Fitting an antibody to a RelE/ParE family toxin

How can an antibody grip a largely helical surface where greasy side chains lie among charged ones? It must cover hydrophobic patches without stranding a charge away from water or a partner. That is the problem posed by this target, a bacterial RelE/ParE family toxin from a type II toxin-antitoxin system. The structures and outcomes below are a model's predictions, plausible but unconfirmed by experiment.

The target: MMFSLRLTEAAQSDIIEILVWSEAEFGERVRGLYEHLIATALRDIAAAPERPGSKSRPELGSDARSWHLRGSRDRARRSDGVVNRPRHFLIYKVADNRTIVITRILHDAMELRRHLPSSADHPFRDADH

The starting antibody Fv: VH: EVQLLESGGGLVQPGGSLRLSCAASGFDDDDYSLSWVRQAPGKGLEWVSAIRLLLGITYYADSVKGRFTISRDNSKNTLYLQMNSLRAEDTAVYYCAKFDSGRSYWGQGTLVTVSS VL: DIQMTQSPSSLSASVGDRVTITCRASQSINNKLNWYQQKPGKAPKLLIYAYKKLASGVPSRFSGSGSGTDFTLTISSLQPEDFATYYCQQYNSGPPSTFGQGTKVEIK

The predicted pose of the binder on its target:
């Protein structure tokens, strides 16, 4: 049985920014691929919020978790393409009553900035510094 | 061919409620947005609300936030606008619309009259 | 919300005149601007998209120009069938997709 899913206002704004950016940079077809990728990832998390590849993020809150969009890439493939190198995390928590709250969708480079000095997870230093 | 057909307009008293429907057909998938746009008699076009169908993200003009709710029946390709706490200034023809690059699709409109 | 201001609110012109309608956005809209024509009792008809591209079936006397926040619809030689109200709309890849208040073009 799937969990209920809710997007916070911040998460909706994050998604809109990604879609605006992708259309501006790559056109309407690629924006559609991004939209489908995000929708697939939301469905994946709603089906199994602690699925393999989901990571606990206690530095973001005791119940916080992350899912990198690359984990949904292959399931999001369409006849007109796929997002080849997804660069975003879904940040979410599992609330009581089997509800998943998506709190943010962040670029994986932005996560580096959020893990200032006390972070035990260092996934992005090698890529960007 | 894409077709949009509105229904559910009518006469309602201030403070009342009304639910508009938009039957959408001819679309291949859900990776688009649908909008409600209204036009008061003798006035200009006012965008009211929209939904991104694939993500379920909803948007509202400030003039209707908290009073109107946009939703969709996935099984029927039907868009709804639930209008609560109606005011005289909500009197308008309400259009269902889709805005593509190079195309726009509009229904025929449905009249909502809010009057004592 | 992005505010769209059209100018003028109305104008009268003769057949054959060059007509210019302007639309100003309160912030940059990345050239995501449409122009619509609306005749009484009918739904709006798309004329121009992406600020300068003609929609299918629209006569070449209609043209769009501008950039940033300032955009113009031009009718190079006004025809009797061009009596209508014209609206700009911004659609910068996300709601709200706001409209200008409209410009009524009356044929003398």
């Amino acid at each position: 049985m799937m969990f209920s899913l809710r997007l916070t206002e911040a998460a909706q704004s994050d998604i809109i920014e990604i879609l605006v950016w992708s259309e501006a940079e790559f056109g309407e077809r690629v924006r559609g691929l991004y939209e489908h990728l995000i929708a697939t990832a939301l469905r994946d998390i709603a089906a199994a919020p602690e699925r393999p590849g989901s990571k606990s993020r206690p530095e973001l809150g005791s119940d916080a978790r992350s899912w990198h969009l690359r984990g949904s890439r292959d399931r999001a493939r369409r006849s007109d393409g796929v997002v080849n190198r997804p660069r975003h995390f879904l940040i979410y928590k599992v609330a009581d009553n089997r509800t998943i709250v998506i709190t943010r969708i962040l670029h994986d480079a932005m996560e580096l900035r959020r893990h200032l000095p006390s972070s035990a997870d260092h996934p992005f230093r090698d890529a960007d510094h | 061919e894409v077709q949009l057909l509105e229904s559910g307009g009518g006469l309602v008293q201030p403070g009342g409620s009304l639910r508009l429907s938009c039957a959408a057909s001819g679309f291949d998938d859900d990776d688009y947005s649908l909008s409600w746009v209204r036009q008061a008699p003798g006035k200009g076009l006012e965008w009211v609300s929209a939904i991104r169908l694939l993500l379920g993200i909803t948007y509202y003009a400030d003039s209707v936030k908290g009073r109107f709710t946009i939703s969709r029946d996935n099984s029927k390709n039907t868009l709804y606008l639930q209008m609560n706490s109606l005011r005289a200034e909500d009197t308008a023809v309400y259009y269902c619309a889709k805005f593509d690059s190079g195309r726009s699709y509009w229904g025929q409109g449905t009249l909502v009259t809010v009057s004592s | 919300d992005i505010q769209m201001t059209q100018s003028p609110s109305s104008l009268s012109a003769s057949v054959g005149d060059r007509v210019t309608i302007t639309c100003r956005a309160s912030q940059s809209i990345n050239n995501k601007l449409n122009w619509y024509q609306q005749k009484p009792g009918k739904a709006p008809k798309l004329l121009i998209y992406a600020y300068k591209k003609l929609a299918s079936g629209v006569p070449s006397r209609f043209s769009g120009s501008g950039s940033g926040t300032d955009f113009t619809l031009t009718i190079s030689s006004l025809q009797p069938e061009d009596f209508a109200t014209y609206y700009c709309q911004q659609y910068n890849s996300g709601p709200p997709s706001t409209f200008g208040q409209g410009t009524k073009v009356e044929i003398k």

Numbering runs sequentially along each chain. Heavy-chain CDR-H2 initially lays Leu54, Leu55, Ile57 and Tyr59 against the toxin, while heavy-chain Asp31 and Arg52 and light-chain Lys32 form salt bridges. Each new design is compared with the best so far, called the working design.

Suppose heavy-chain D31N and R52L and light-chain K32R and S93N were introduced. What would happen to binding? It would probably weaken greatly. The first three alter residues paired with the toxin's Arg78, Glu35 and Glu23, respectively, and two remove a charge. Lost pairing may contribute, but no reliable pose emerges to single out a cause.

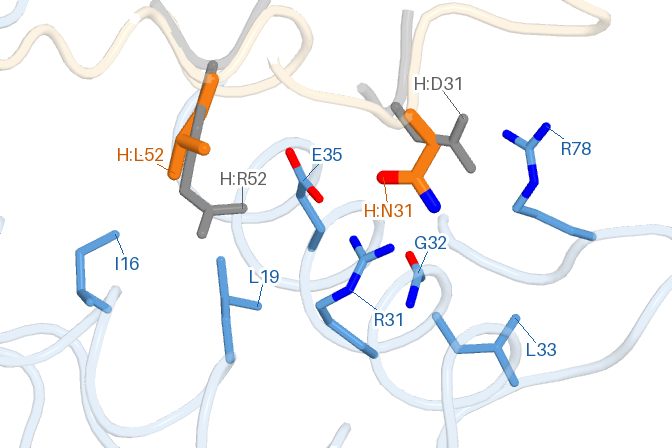
Heavy-chain D31N and R52L near the toxin's Leu19, Glu35 and Arg78, with old side chains gray, new ones orange and target residues blue. In every panel, a dashed line is a polar contact in that particular model; a bond that most other predictions lack is treated as absent in the text.

Should I prioritize heavy-chain D29M, D31E and L54R? No, predicted binding falls steeply. Asp29 has no stable contact to lose, and Glu31 keeps its charge. Leu54, however, rests on the target's Glu35, His36 and Ala39, where a long, charged arginine may fit poorly. The new placement is too uncertain to tell.

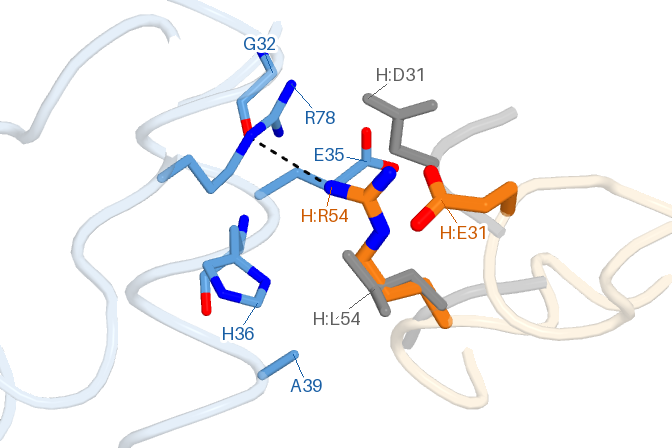
Heavy-chain L54R and D31E with target Glu35, His36, Ala39 and Arg78.

Any binding penalty from light-chain N92Y and S93R, in CDR-L3? None; the model predicts a bonus, and this becomes the working design. Ser93 only grazes the toxin's Ile16 and Val20, whereas Arg93 lies against Val20 and forms a salt bridge with Glu17. Tyr92 gives up asparagine's faint touch on Val20 and finds no lasting contact, so arginine is the likelier contributor.

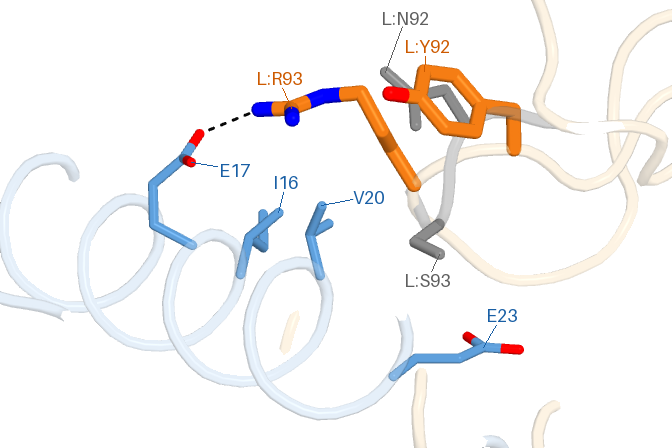
Light-chain S93R and N92Y with target Ile16, Glu17, Val20 and Glu23.

Do heavy-chain R52D, L54G, L55T and I57R bring about stronger binding than the working design's? No, it is predicted to be far weaker, with no convincing pose. Aspartate reverses the charge facing target Glu35, while the other mutations strip hydrophobic side chains from around Ile15, Ile38 and Ala39, plausibly dismantling the loop's grip.

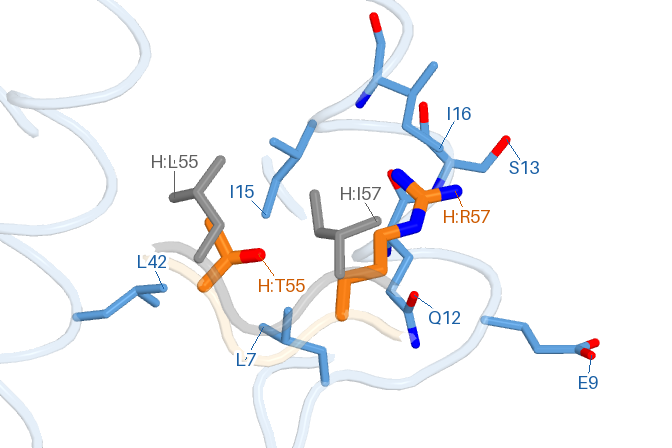
Heavy-chain L55T and I57R, laid onto the earlier pose, near target Gln12, Ile15 and Ile16.

What if heavy-chain R52Y, L55R and I57R were combined with light-chain R93E? Binding would likely drop sharply. Two arginines replace residues covering the toxin's Ile15 and Ile38, the bridge to Glu35 is forfeited, and an acid replaces Glu17's partner. Any of these could explain why the model cannot settle on a complex.

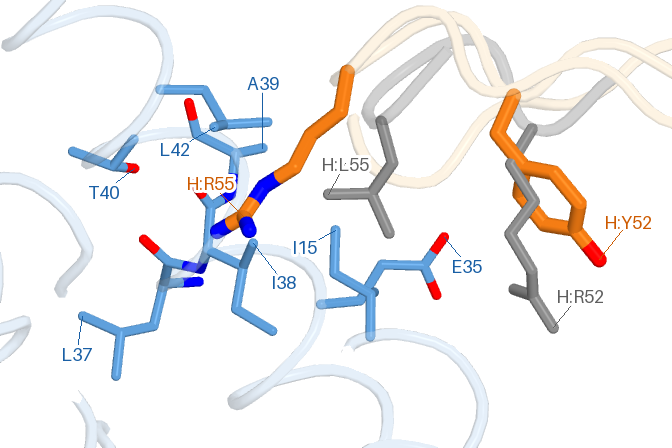
Heavy-chain L55R and R52Y, laid onto the earlier pose, near target Ile15, Glu35 and Ile38.

Should heavy-chain L54V and Y59W with light-chain R93N be a priority? No, expected binding is much poorer. Valine shortens the side chain on target Ala39, tryptophan enlarges the one on Ile16, and asparagine cannot form a salt bridge with Glu17. Without a trustworthy pose, their effects remain entangled.

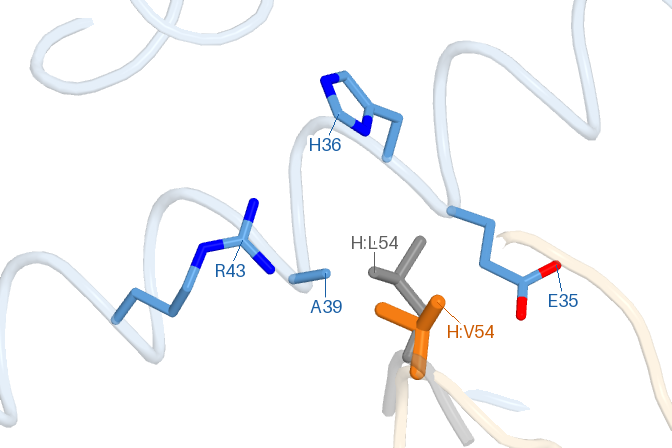
Heavy-chain L54V with target Glu35, His36, Ala39 and Arg43.

Is there a penalty for heavy-chain D31E and L55W? Yes, a large predicted one, and no firm pose. Asp31 pairs with the toxin's Arg78 but also sits near Glu35, so a longer acid could worsen that repulsion. Tryptophan may also be too bulky for Leu55's place against Ile38 and Ala39.

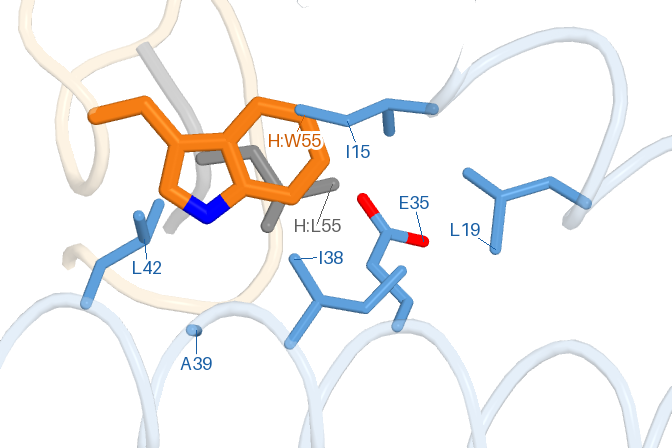
Heavy-chain L55W with target Ile15, Leu19, Ile38 and Ala39.

Do heavy-chain D31P, L55F and I57T plus light-chain K32Q strengthen binding? No, modelled binding weakens severely. The charges that pair with target Arg78 and Glu23 disappear, a ring replaces leucine, and threonine offers Ile15 and Ile16 less hydrophobic surface. The pose is too doubtful to apportion blame.

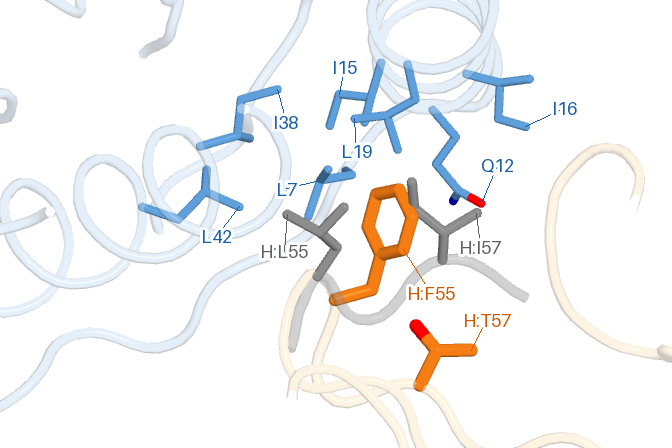
Heavy-chain L55F and I57T with target Gln12, Ile15, Ile16 and Ile38.

Suppose the antibody carried heavy-chain L54F and S101H. How would it bind? Probably far more weakly. Ser101, in CDR-H3, merely brushes the toxin's Glu28, whereas Leu54 lies snugly along a helix. A rigid ring may suit that spot poorly, though the unresolved pose leaves histidine a suspect too.

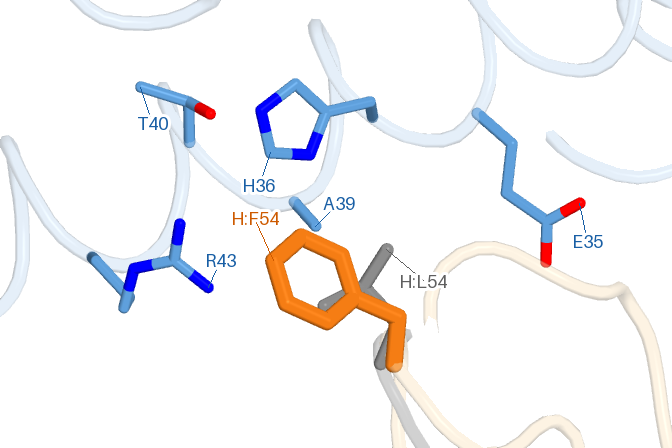
Heavy-chain L54F with target Glu35, His36, Ala39 and Arg43.

Should I favor heavy-chain L54I with light-chain R93G? No, computed binding falls a long way and the pose becomes unreliable. Isoleucine matches leucine's size but branches nearer the backbone, perhaps fitting target Ala39 less well. Glycine meanwhile abandons both Glu17 and Val20, which might be enough by itself.

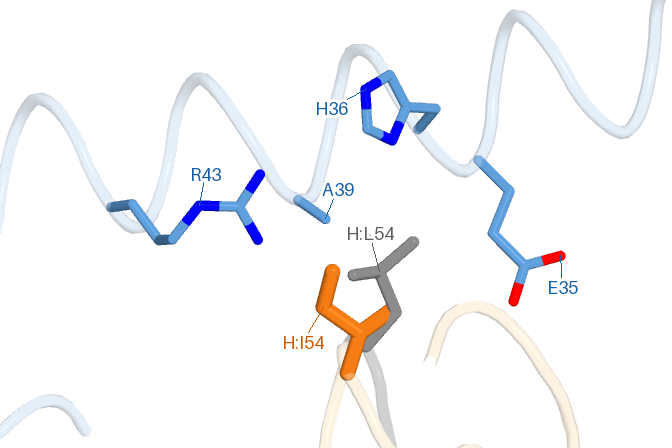
Heavy-chain L54I with target Glu35, His36, Ala39 and Arg43.

Any cost to heavy-chain L54Y, L55E and I57E with light-chain R93T? Yes, a heavy predicted cost, with no dependable pose. Two acids replace hydrophobic residues facing an already acidic surface, inviting repulsion. Tyrosine adds bulk near the toxin's Ala39, and threonine gives up the Glu17 salt bridge.

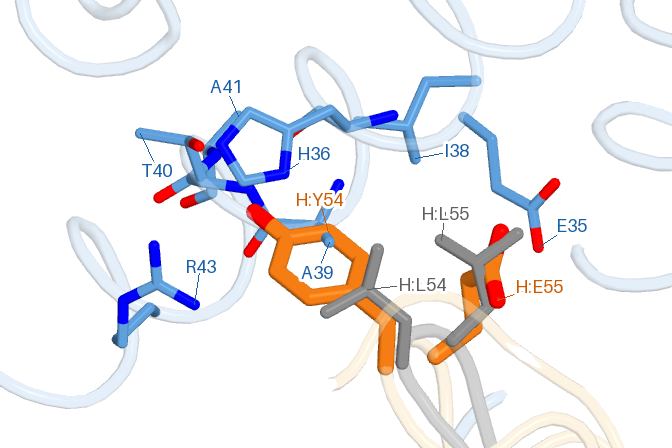
Heavy-chain L55E and L54Y, laid onto the earlier pose, near target Glu35, Ile38 and Ala39.

Do heavy-chain T58I and S101K with light-chain G94Y yield stronger binding? Yes, much stronger in the prediction, making this the working design. Their own contacts explain little: Ile58 keeps threonine's backbone hydrogen bond to target Gln12, Lys101 holds nothing steadily, and Tyr94 only skims Ile16, Arg31 and Glu35.

The gain may come from a resettled interface. Heavy-chain Leu55 now reaches the toxin's Ile15, heavy-chain framework Lys65 pairs with Glu9, and light-chain Asn30 hydrogen-bonds to Glu23, while heavy-chain Ile57 and Tyr59 leave Ile16. Light-chain Tyr92 now rests on Val20 and Glu23, with hydrogen bonds to Val20 and Arg31.

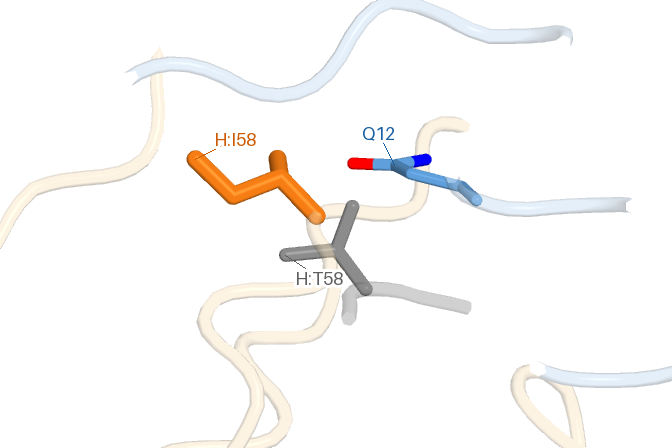
Heavy-chain T58I with target Gln12.

What would heavy-chain L54S and L55F with light-chain N30R and Y92R do to binding? It would probably decline greatly. Phe55 touches more of the toxin, including Leu19 and Leu42, but Ser54 hardly reaches Glu35 and Ala39. Both new arginines make only glancing contact, losing the hydrogen bonds of Asn30 and Tyr92. Heavy-chain Lys65 also releases Glu9, and light-chain Arg93 leaves Val20. One wider contact apparently cannot repay these losses.

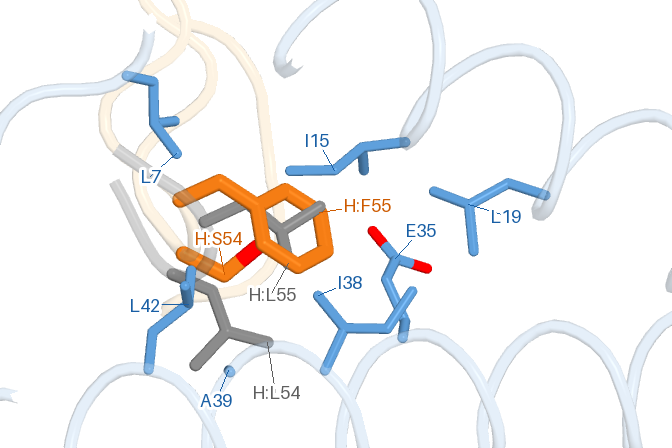
Heavy-chain L55F and L54S with target Leu19, Glu35, Ala39 and Leu42.

Should I prioritize heavy-chain R52L, G56L, D100Q and S104A? Yes, predicted binding rises, and the mutations are kept. Leu52 makes no sustained contact, surrendering the bridge to target Glu35 but escaping the like charge of Arg31. Leu56 extends glycine's light touch on Leu7 and Gln12 to Leu5 and Arg43, and light-chain Pro95 settles onto Ile16. Gln100 and Ala104, like their predecessors, stay clear of the toxin. No single mutation can be credited, but Arg52 is evidently dispensable in this setting.

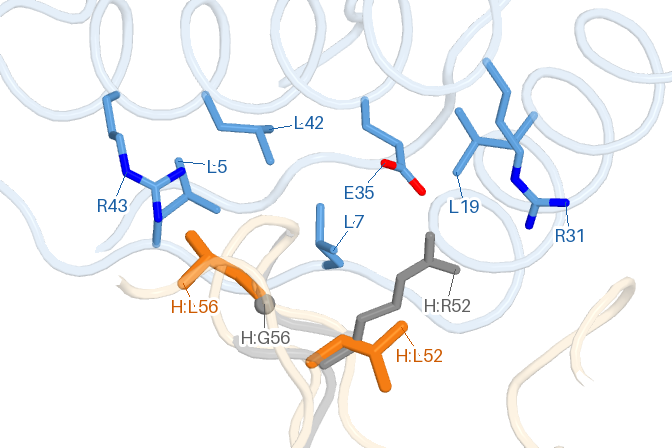
Heavy-chain G56L and R52L with target Leu5, Leu7, Arg31, Glu35 and Arg43.

This design is the best overall, with a confidently modelled interface and far better predicted binding than the start. It carries heavy-chain R52L, G56L, T58I, D100Q, S101K and S104A, and light-chain N92Y, S93R and G94Y.

Its sequence: VH: EVQLLESGGGLVQPGGSLRLSCAASGFDDDDYSLSWVRQAPGKGLEWVSAILLLLLIIYYADSVKGRFTISRDNSKNTLYLQMNSLRAEDTAVYYCAKFQKGRAYWGQGTLVTVSS VL: DIQMTQSPSSLSASVGDRVTITCRASQSINNKLNWYQQKPGKAPKLLIYAYKKLASGVPSRFSGSGSGTDFTLTISSLQPEDFATYYCQQYYRYPPSTFGQGTKVEIK

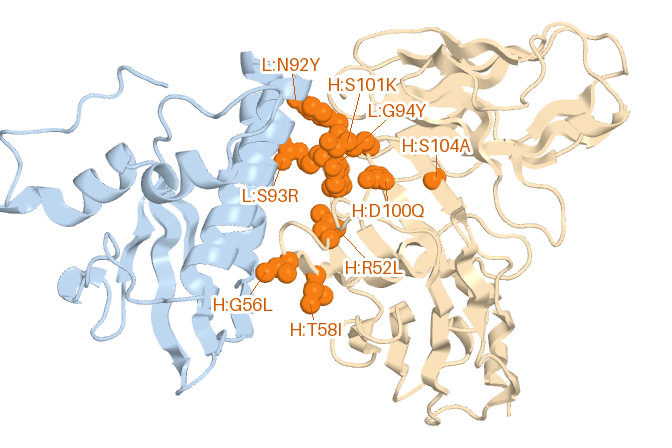
The whole final complex, target pale blue and antibody pale orange, with side chains that differ from the start as orange spheres.

What, then, does this toxin want? The predictions favor aliphatic heavy-chain side chains: Leu54 on the target's Glu35, His36 and Ala39, Leu55 on Ile15, Ile38 and Ala39, and Ile57 on Gln12 and Ile15. Nearby backbone hydrogen-bonds to Gln12 and Arg43. Around this core they favor positive charges facing target acids, with light-chain Arg93 at Glu17, light-chain Lys32 at Glu23 and Glu28, and heavy-chain Lys65 at Glu9. Light-chain Tyr92 supplies a ring over Val20, and light-chain Asn30 a hydrogen bond to Glu23.

The predictions discourage charged, aromatic or smaller replacements in the aliphatic core, and giving up light-chain Arg93. Because every design combines mutations, these preferences are inferred from patterns rather than isolated tests.